The starting design is an antibody Fv modelled against the bacterial damage-inducible protein DinB. Its light chain lies mainly along target helices, while its heavy chain mostly meets the neighbouring loops.

Target sequence: MNKLIERLDKAFSLTEDLVNGLTIQELALTLGDLPSNIIGEQVWCIVGARESYLQAIIHNEWIGFSCSLNDLSSHSSVMDSLETSSRSLMENIQSVELNDTQTDFLFTLLEHEVMHHGQLIRYMYGNKLTFPESWTKRYTV

Starting design: VH: QVQLVQSGAEVKKPGASVKVSCKAFGYTSTNSRVHWVRQAPGQGLEWVGWIILSDGLTNYAQKFQGRVTMTRDTSISTAYMELSRLRSDDTAVYYCARKKGAKSLEYIWGQGTMVTVSS VL: DIQMTQSPSSVSASVGDRVTIACRASESVISYLNWYQQRPGKAPQLLIYAASNLASGVPSRFSGSGSGTDFTLTINSLQPEDFATYYCQQDYYIQWTFGGGTKLEIK

Predicted complex (target, then binder):
């Protein structure tokens, strides 16, 4: 459990580092000429997953996807959502005994966020954007 | 139609224990949690804890840690809450509450069990 | 622990009035905020779940709004059966927290 929480915290911090280093205009970028959503919508999915898997843990079952981030045109709104979703999850799971079902939801959340990191690497390269140092250390980019 | 039916009123002396039952009807899932909430006369609602029916995992409010034990018997769809070392300020109506069904966000409540602790 | 603060603690109103009750969470609960009605001598009954959704069988004169930390229950066209105490409750954290209650008295 402690190691899983450490890995989640690390993944969450990587997302914050990336988004903090982007401008609001860069959050609107697509994957170049390929069909894609925007970087901000990748981040929207990250926030929604953090919130939705927390609810799954609380209810001991998946109850559907939802996301409270509704203003992708405000960098501070995006950052506040990332920070709040991270804090809420950690406050709810830290020092609490979880069962196998709840632990599986946490592994799934970690997988989901790291999968989005893999997608975001493509967006960063496709738009010739610079990675933060934490990403070059973590992902050999 | 789902319904929660609780055991009858109890009168106890200080230092005793009480065990309240909550039986679910029309409801077969064991994955949901059963919450226990109490209300002293003239007071608000106070959360006691929850139990997950499928595996018996519990979480208790710190105030009740060490005095409350929640258990279940899934074969009869029943959750239990036992409170030990009773004091006069444990006098309250004790409620169970549970989600209406799988993936529901709606809660239904039992009718309540009055527990009176008096010398 | 997350604190839930209700206001007012009591209110008197007449049949037909519009009444609003406020609930503030000390930390964001996003939209995972429930409202309960408790009539004297009865168990609490769910009115609103997830901030704004009417529970099954609840009259449309009840509505909920808000997100984050600030929430409101509204009763339009108050009826005699609405005499009760109203509680908010957050369902976002692993442990439940209730507001202190608002007693609604009919003049």
């Amino acid at each position: 459990m402690n190691k899983l929480i450490e890995r989640l915290d690390k993944a969450f911090s990587l997302t914050e580092d990336l988004v903090n280093g982007l401008t609001i205009q860069e959050l609107a970028l697509t994957l170049g000429d390929l069909p894609s959503n925007i970087i901000g919508e990748q981040v929207w999915c990250i926030v929604g997953a953090r919130e939705s898997y927390l609810q799954a843990i609380i209810h001991n079952e998946w109850i559907g996807f939802s996301c409270s981030l509704n203003d992708l045109s405000s960098h501070s709104s995006v950052m506040d959502s990332l920070e709040t979703s991270s804090r809420s999850l950690m406050e709810n799971i830290q020092s609490v005994e979880l069962n196998d079902t709840q632990t599986d939801f946490l592994f799934t959340l970690l997988e989901h966020e790291v999968m989005h990191h893999g997608q975001l690497i493509r967006y960063m390269y496709g738009n010739k954007l610079t990675f933060p140092e934490s990403w070059t250390k973590r992902y050999t980019v | 139609q789902v319904q929660l039916v609780q055991s009858g009123a109890e009168v106890k002396k200080p230092g005793a224990s009480v065990k309240v039952s909550c039986k679910a009807f029309g409801y077969t899932s064991t994955n949901s949690r059963v919450h226990w909430v109490r209300q002293a006369p003239g007071q608000g609602l106070e959360w006691v804890g929850w139990i997950i029916l499928s595996d018996g995992l519990t979480n208790y409010a710190q105030k009740f840690q060490g005095r409350v034990t929640m258990t279940r018997d899934t074969s009869i769809s029943t959750a239990y809450m036992e409170l030990s070392r009773l004091r006069s300020d444990d006098t309250a109506v004790y409620y169970c509450a549970r989600k209406k069904g799988a993936k529901s966000l709606e809660y239904i409540w039992g009718q309540g069990t009055m527990v009176t602790v008096s010398s | 622990d997350i604190q839930m603060t209700q206001s007012p603690s009591s209110v008197s109103a007449s049949v037909g009035d519009r009444v609003t009750i406020a609930c503030r969470a000390s930390e964001s609960v996003i939209s995972y905020l429930n409202w309960y009605q408790q009539r004297p001598g009865k168990a609490p009954q769910l009115l609103i779940y997830a901030a704004s959704n009417l529970a099954s069988g609840v009259p449309s004169r009840f509505s909920g709004s808000g997100s984050g930390t600030d929430f409101t229950l509204t009763i339009n066209s108050l009826q005699p059966e609405d005499f009760a105490t109203y509680y908010c409750q957050q369902d976002y954290y692993i442990q439940w927290t209730f507001g202190g209650g608002t007693k609604l008295e009919i003049k």

Every structure and binding outcome here is a computed prediction, not a measurement. Binder residues carry H: (heavy) or L: (light), and target residues have no prefix. Numbering is sequential along each chain.

In the heavy chain, H:R33 hydrogen-bonds to the backbone of I57 and I58, and H:L57 rests against E97, L98 and N99. CDR-H3 contacts H59 and forms a salt bridge from H:K99 to E61. In the light chain, CDR-L1 meets E51, Q55 and S66, while CDR-L3 covers L54, Q55, S88, N92 and V96. Each candidate is compared with the incumbent, the best design so far.

## Candidate 1: L:Y32K

Does L:Y32K give better affinity than the starting design has?

Prediction: No, far poorer affinity. This CDR-L1 tyrosine lies against Q55 and hydrogen-bonds to S66. With lysine, the binder cannot be placed reliably, so its new contacts are unknown. A positive charge may be unwelcome here.

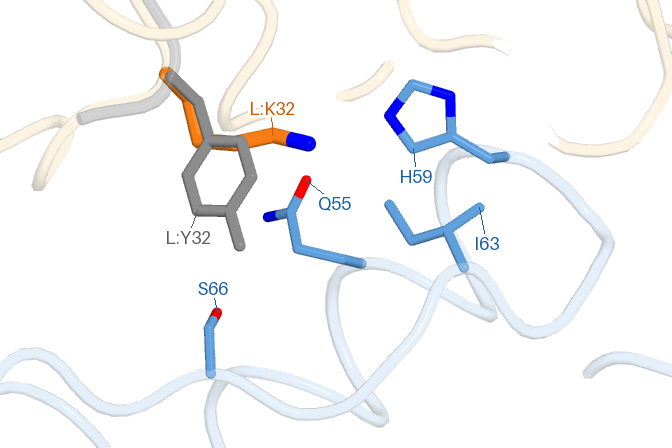
L:Y32K laid onto the earlier design's pose, with the old side chain gray, the new one orange, and target Q55, H59, I63 and S66 blue. Throughout, dashed lines are the polar contacts of just the one model drawn; the text follows the consensus of the predictions, so the two can differ.

## Candidate 2: H:N59D

Should we worry that H:N59D might wreck binding?

Prediction: Yes, binding is expected to worsen sharply. The CDR-H2 asparagine only grazes V96, and the aspartate variant has no dependable modelled position. The two side chains are similar in shape, so the cost may come from putting a charge beside a hydrophobic residue.

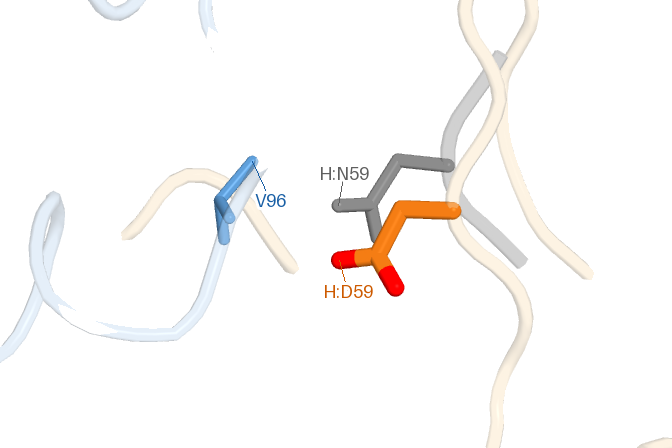
H:N59D beside target V96.

## Candidate 3: L:S28V

Say we build in L:S28V. Gain, loss or no real change in binding?

Prediction: Gain. Serine at this CDR-L1 position hardly reaches T84, whereas valine packs against it, plausibly because its branched, nonpolar side chain suits the threonine's methyl group. This candidate becomes the incumbent.

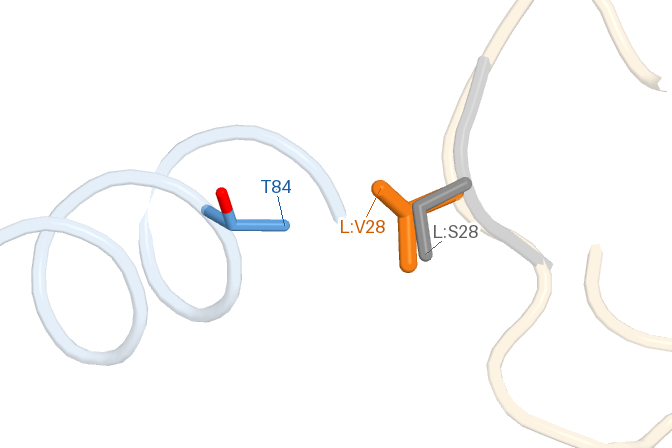
L:S28V beside target T84.

## Candidate 4: L:Y32V

Is binding preserved in the L:Y32V variant?

Prediction: No, it is reduced. The incumbent's tyrosine rests on Q55, which valine only brushes. The lost contact need not be the cause, since valine's branching close to the backbone could itself sit awkwardly in this loop.

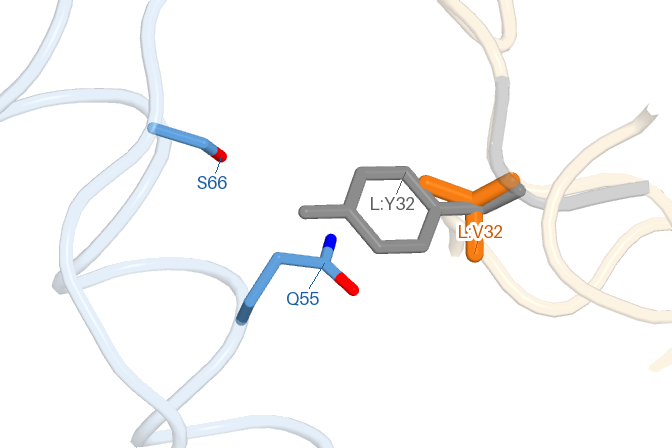
L:Y32V with target Q55 and S66.

## Candidate 5: L:Y32N

Does L:Y32N improve on the incumbent's affinity?

Prediction: No, affinity is much poorer. Tyrosine's packing against Q55 gives way to a complex too uncertain to interpret. A short polar amide may suit the site badly, but there are no contacts to confirm that.

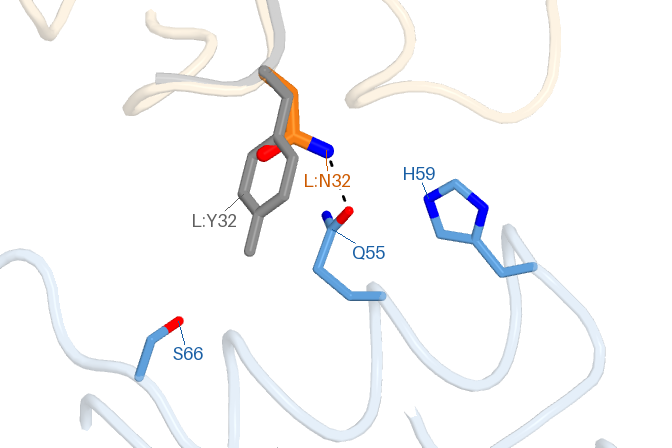
L:Y32N with target Q55, H59 and S66.

## Candidate 6: H:K103N

Is there reason to fear that H:K103N harms binding?

Prediction: Yes, binding should be far weaker. This CDR-H3 lysine hydrogen-bonds to E61 through its backbone, and the variant yields no trustworthy placement. Asparagine could make the same bond in principle, so that contact does not explain the result. Loop shape or the loss of positive charge near E61 may matter.

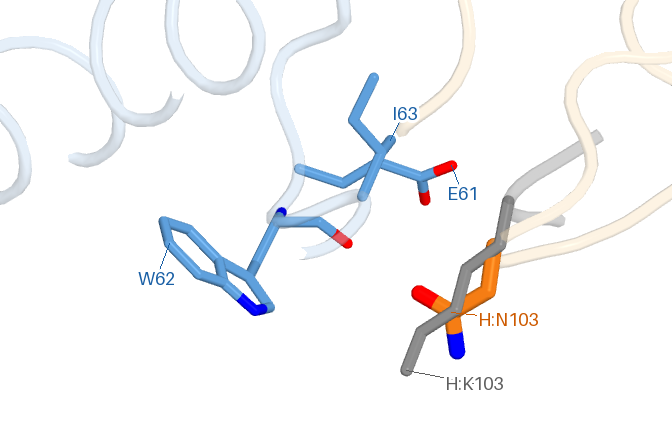
H:K103N with target E61, W62 and I63.

## Candidate 7: H:R33M

Suppose we introduce H:R33M. Does binding gain, lose or hold steady?

Prediction: A large gain. Arginine in CDR-H1 leans on I58 and hydrogen-bonds to its backbone, while methionine settles against H59 and N60. Elsewhere, H:L105 picks up I63, and hydrogen bonds form from H:Y107 to H59 and from L:Y93 to E91, although L:Y92 loses its packing on Q55.

A flexible, uncharged side chain seems to fit better here and may let the surrounding loops seat themselves. The substitution joins L:S28V in the incumbent.

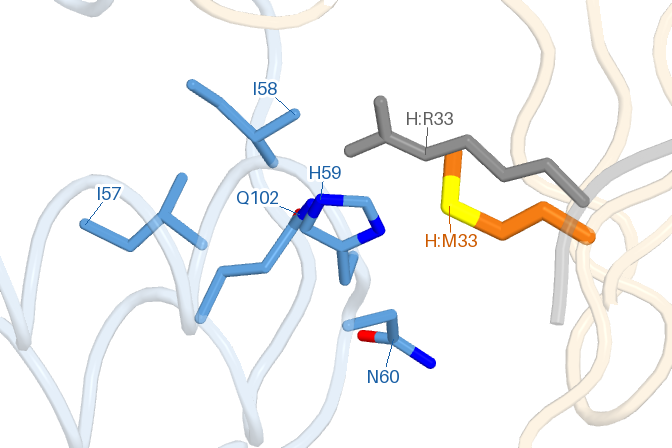
H:R33M with target I57, I58, H59, N60 and Q102.

## Candidate 8: H:L57D

Does the H:L57D variant preserve binding?

Prediction: No, it is greatly reduced. Leucine in CDR-H2 spans E97, L98 and N99, but aspartate keeps only a glancing contact with N99. The likely costs are lost nonpolar packing and a negative charge near E97. A new contact between L:I94 and I58 does not compensate.

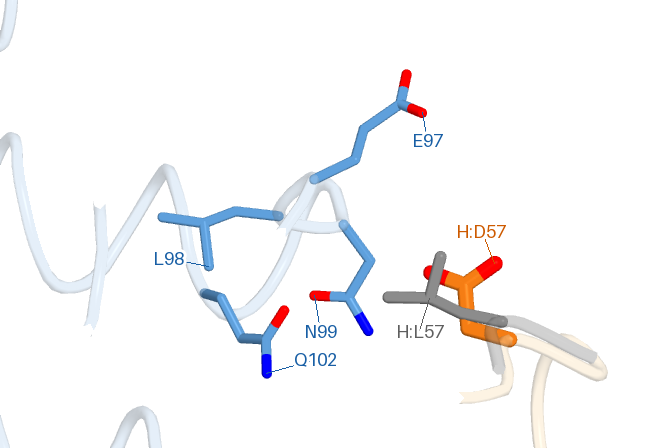
H:L57D with target E97, L98, N99 and Q102.

## Candidate 9: H:A102Y

Does H:A102Y give higher affinity than the incumbent has?

Prediction: No, poorer affinity. Alanine in CDR-H3 scarcely meets E61, while tyrosine packs against it, so the contacts alone do not account for the decline. The bulky ring might crowd the loop or screen the glutamate from water.

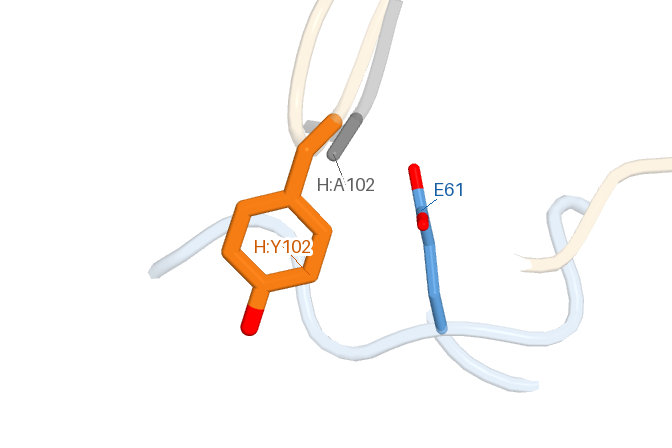
H:A102Y beside target E61.

## Candidate 10: L:Y92D

Should we be concerned about binding with L:Y92D?

Prediction: Yes, it is expected to worsen severely. The CDR-L3 tyrosine lies across L54 and S88, and aspartate trades that packing for a hydrogen bond to N92. The salt bridge from H:K99 to E61 disappears, L:V28 leaves T84, and L:I30 moves from E51 to S88, while H:W50 and H:N59 gain contact with V96. Such widespread change suggests that the ring helps set the position of the whole Fv.

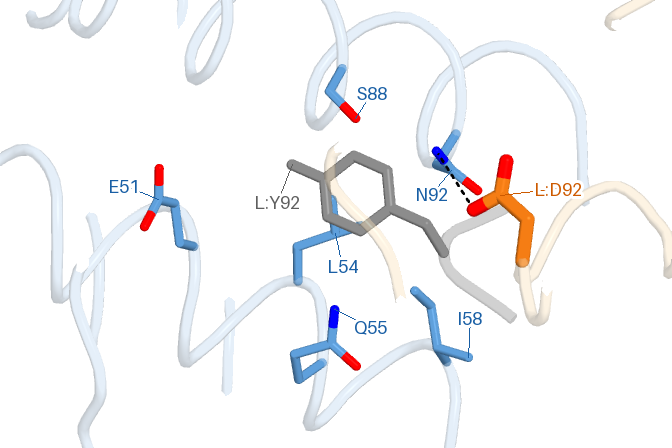
L:Y92D with target E51, L54, Q55, I58, S88 and N92.

## Candidate 11: L:Y32A

Say we make L:Y32A. Gain, loss or no real change?

Prediction: No real change. Alanine gives up the hydrogen bond to S66 and only skims Q55, but L:Y92 now packs against Q55. H:L105 loses its contact with I63, and H:Y107 its hydrogen bond to H59.

The ring thus appears dispensable in this background, and lysine, valine and asparagine may have brought penalties of their own. They were tested before H:R33M, however, so the comparison is imperfect. The incumbent keeps its tyrosine.

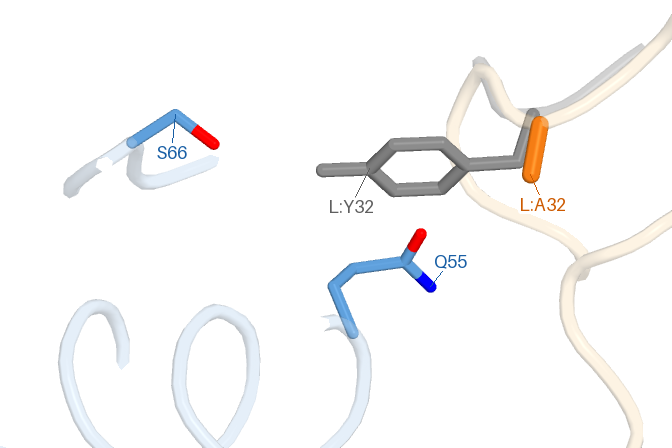
L:Y32A with target Q55 and S66.

## Candidate 12: L:E27H

Is binding maintained with L:E27H?

Prediction: Maintained and improved. Glutamate in CDR-L1 sits close to E91, another negative charge. Histidine makes only slight contact there, so relief of repulsion is the likeliest benefit. L:Y92 also gains a backbone hydrogen bond to N92, while L:I94 loses its packing on V96. The substitution is carried forward.

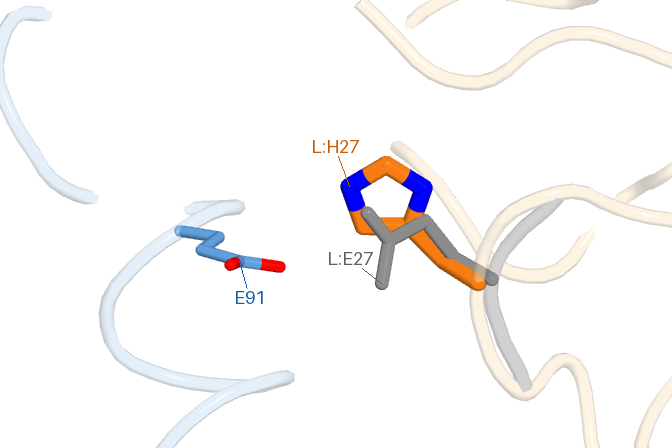
L:E27H beside target E91.

## Candidate 13: L:I30Y

Does L:I30Y raise affinity above the incumbent's?

Prediction: No, affinity is far poorer. Isoleucine in CDR-L1 rests against E51, and tyrosine keeps that contact while adding S68. L:Y92 regains Q55 and L:I94 regains V96, but H:K103 loses I63. These changes do not readily explain so large a drop, though the ring may be too big for the site.

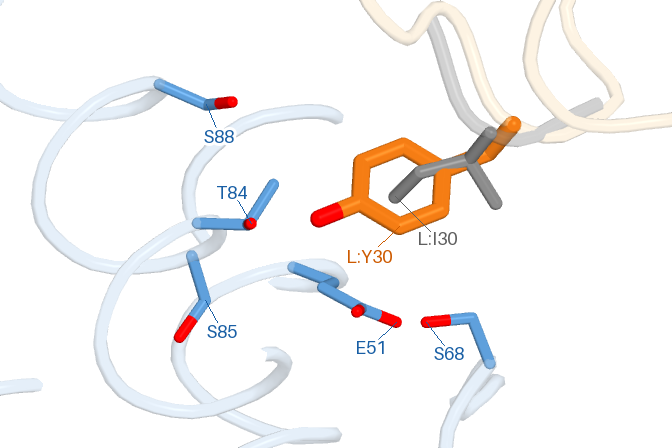
L:I30Y with target E51, S68, T84, S85 and S88.

## Candidate 14: L:D91Y

Need we worry that L:D91Y could spoil binding?

Prediction: Yes, binding should be much weaker. Aspartate in CDR-L3 lightly touches Q55, I58 and H59. Tyrosine packs against H59, and H:K103 again loses I63. Extra bulk may displace CDR-H3, or the aspartate's charge may help organize the loops.

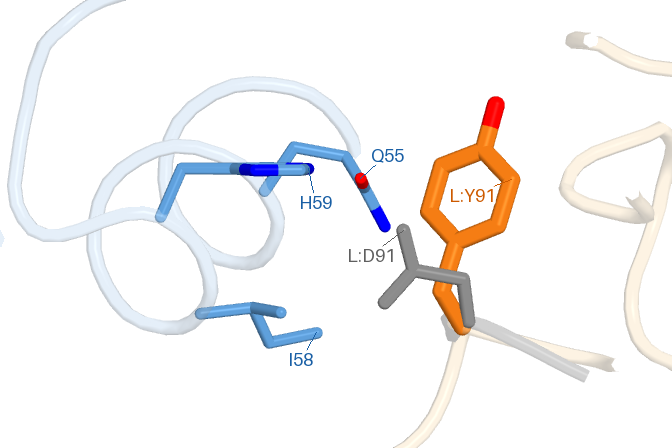
L:D91Y with target Q55, I58 and H59.

## What the target wants

The best design in the series combines L:S28V, H:R33M and L:E27H. It is predicted to bind far better than the start, and its interface is modelled with confidence.

Final design: VH: QVQLVQSGAEVKKPGASVKVSCKAFGYTSTNSMVHWVRQAPGQGLEWVGWIILSDGLTNYAQKFQGRVTMTRDTSISTAYMELSRLRSDDTAVYYCARKKGAKSLEYIWGQGTMVTVSS VL: DIQMTQSPSSVSASVGDRVTIACRASHVVISYLNWYQQRPGKAPQLLIYAASNLASGVPSRFSGSGSGTDFTLTINSLQPEDFATYYCQQDYYIQWTFGGGTKLEIK

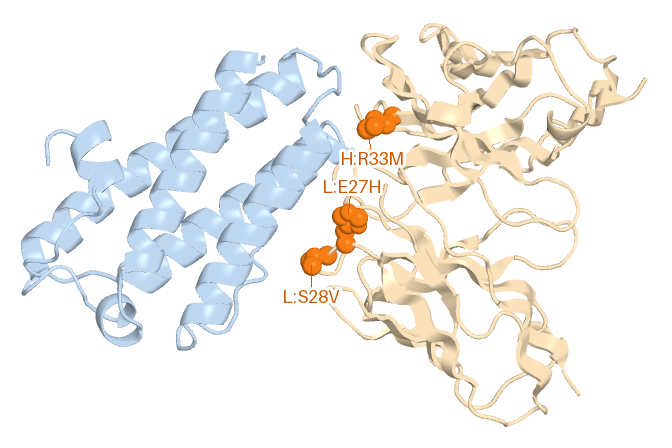
The whole final complex, with the target pale blue, the binder pale orange and the side chains that differ from the start as orange spheres.

The predictions favor moderately sized nonpolar side chains at the packing sites: H:M33 against H59 and N60, H:L57 across E97 to N99, L:V28 on T84 and L:I30 on E51. They also favor the aromatic L:Y92 over L54 and S88, and a nonacidic residue such as L:H27 near E91. Around these lie polar contacts, including H:K99 and H:K103 with E61 and CDR-L3 with E91 and N92.

They disfavor aspartate in place of H:L57, H:N59 or L:Y92, asparagine in place of H:K103, and tyrosine in place of H:A102, L:I30 or L:D91, even where it adds contact. L:Y32 tolerates alanine with H:M33 present, whereas lysine, valine and asparagine fare poorly in the backgrounds tested.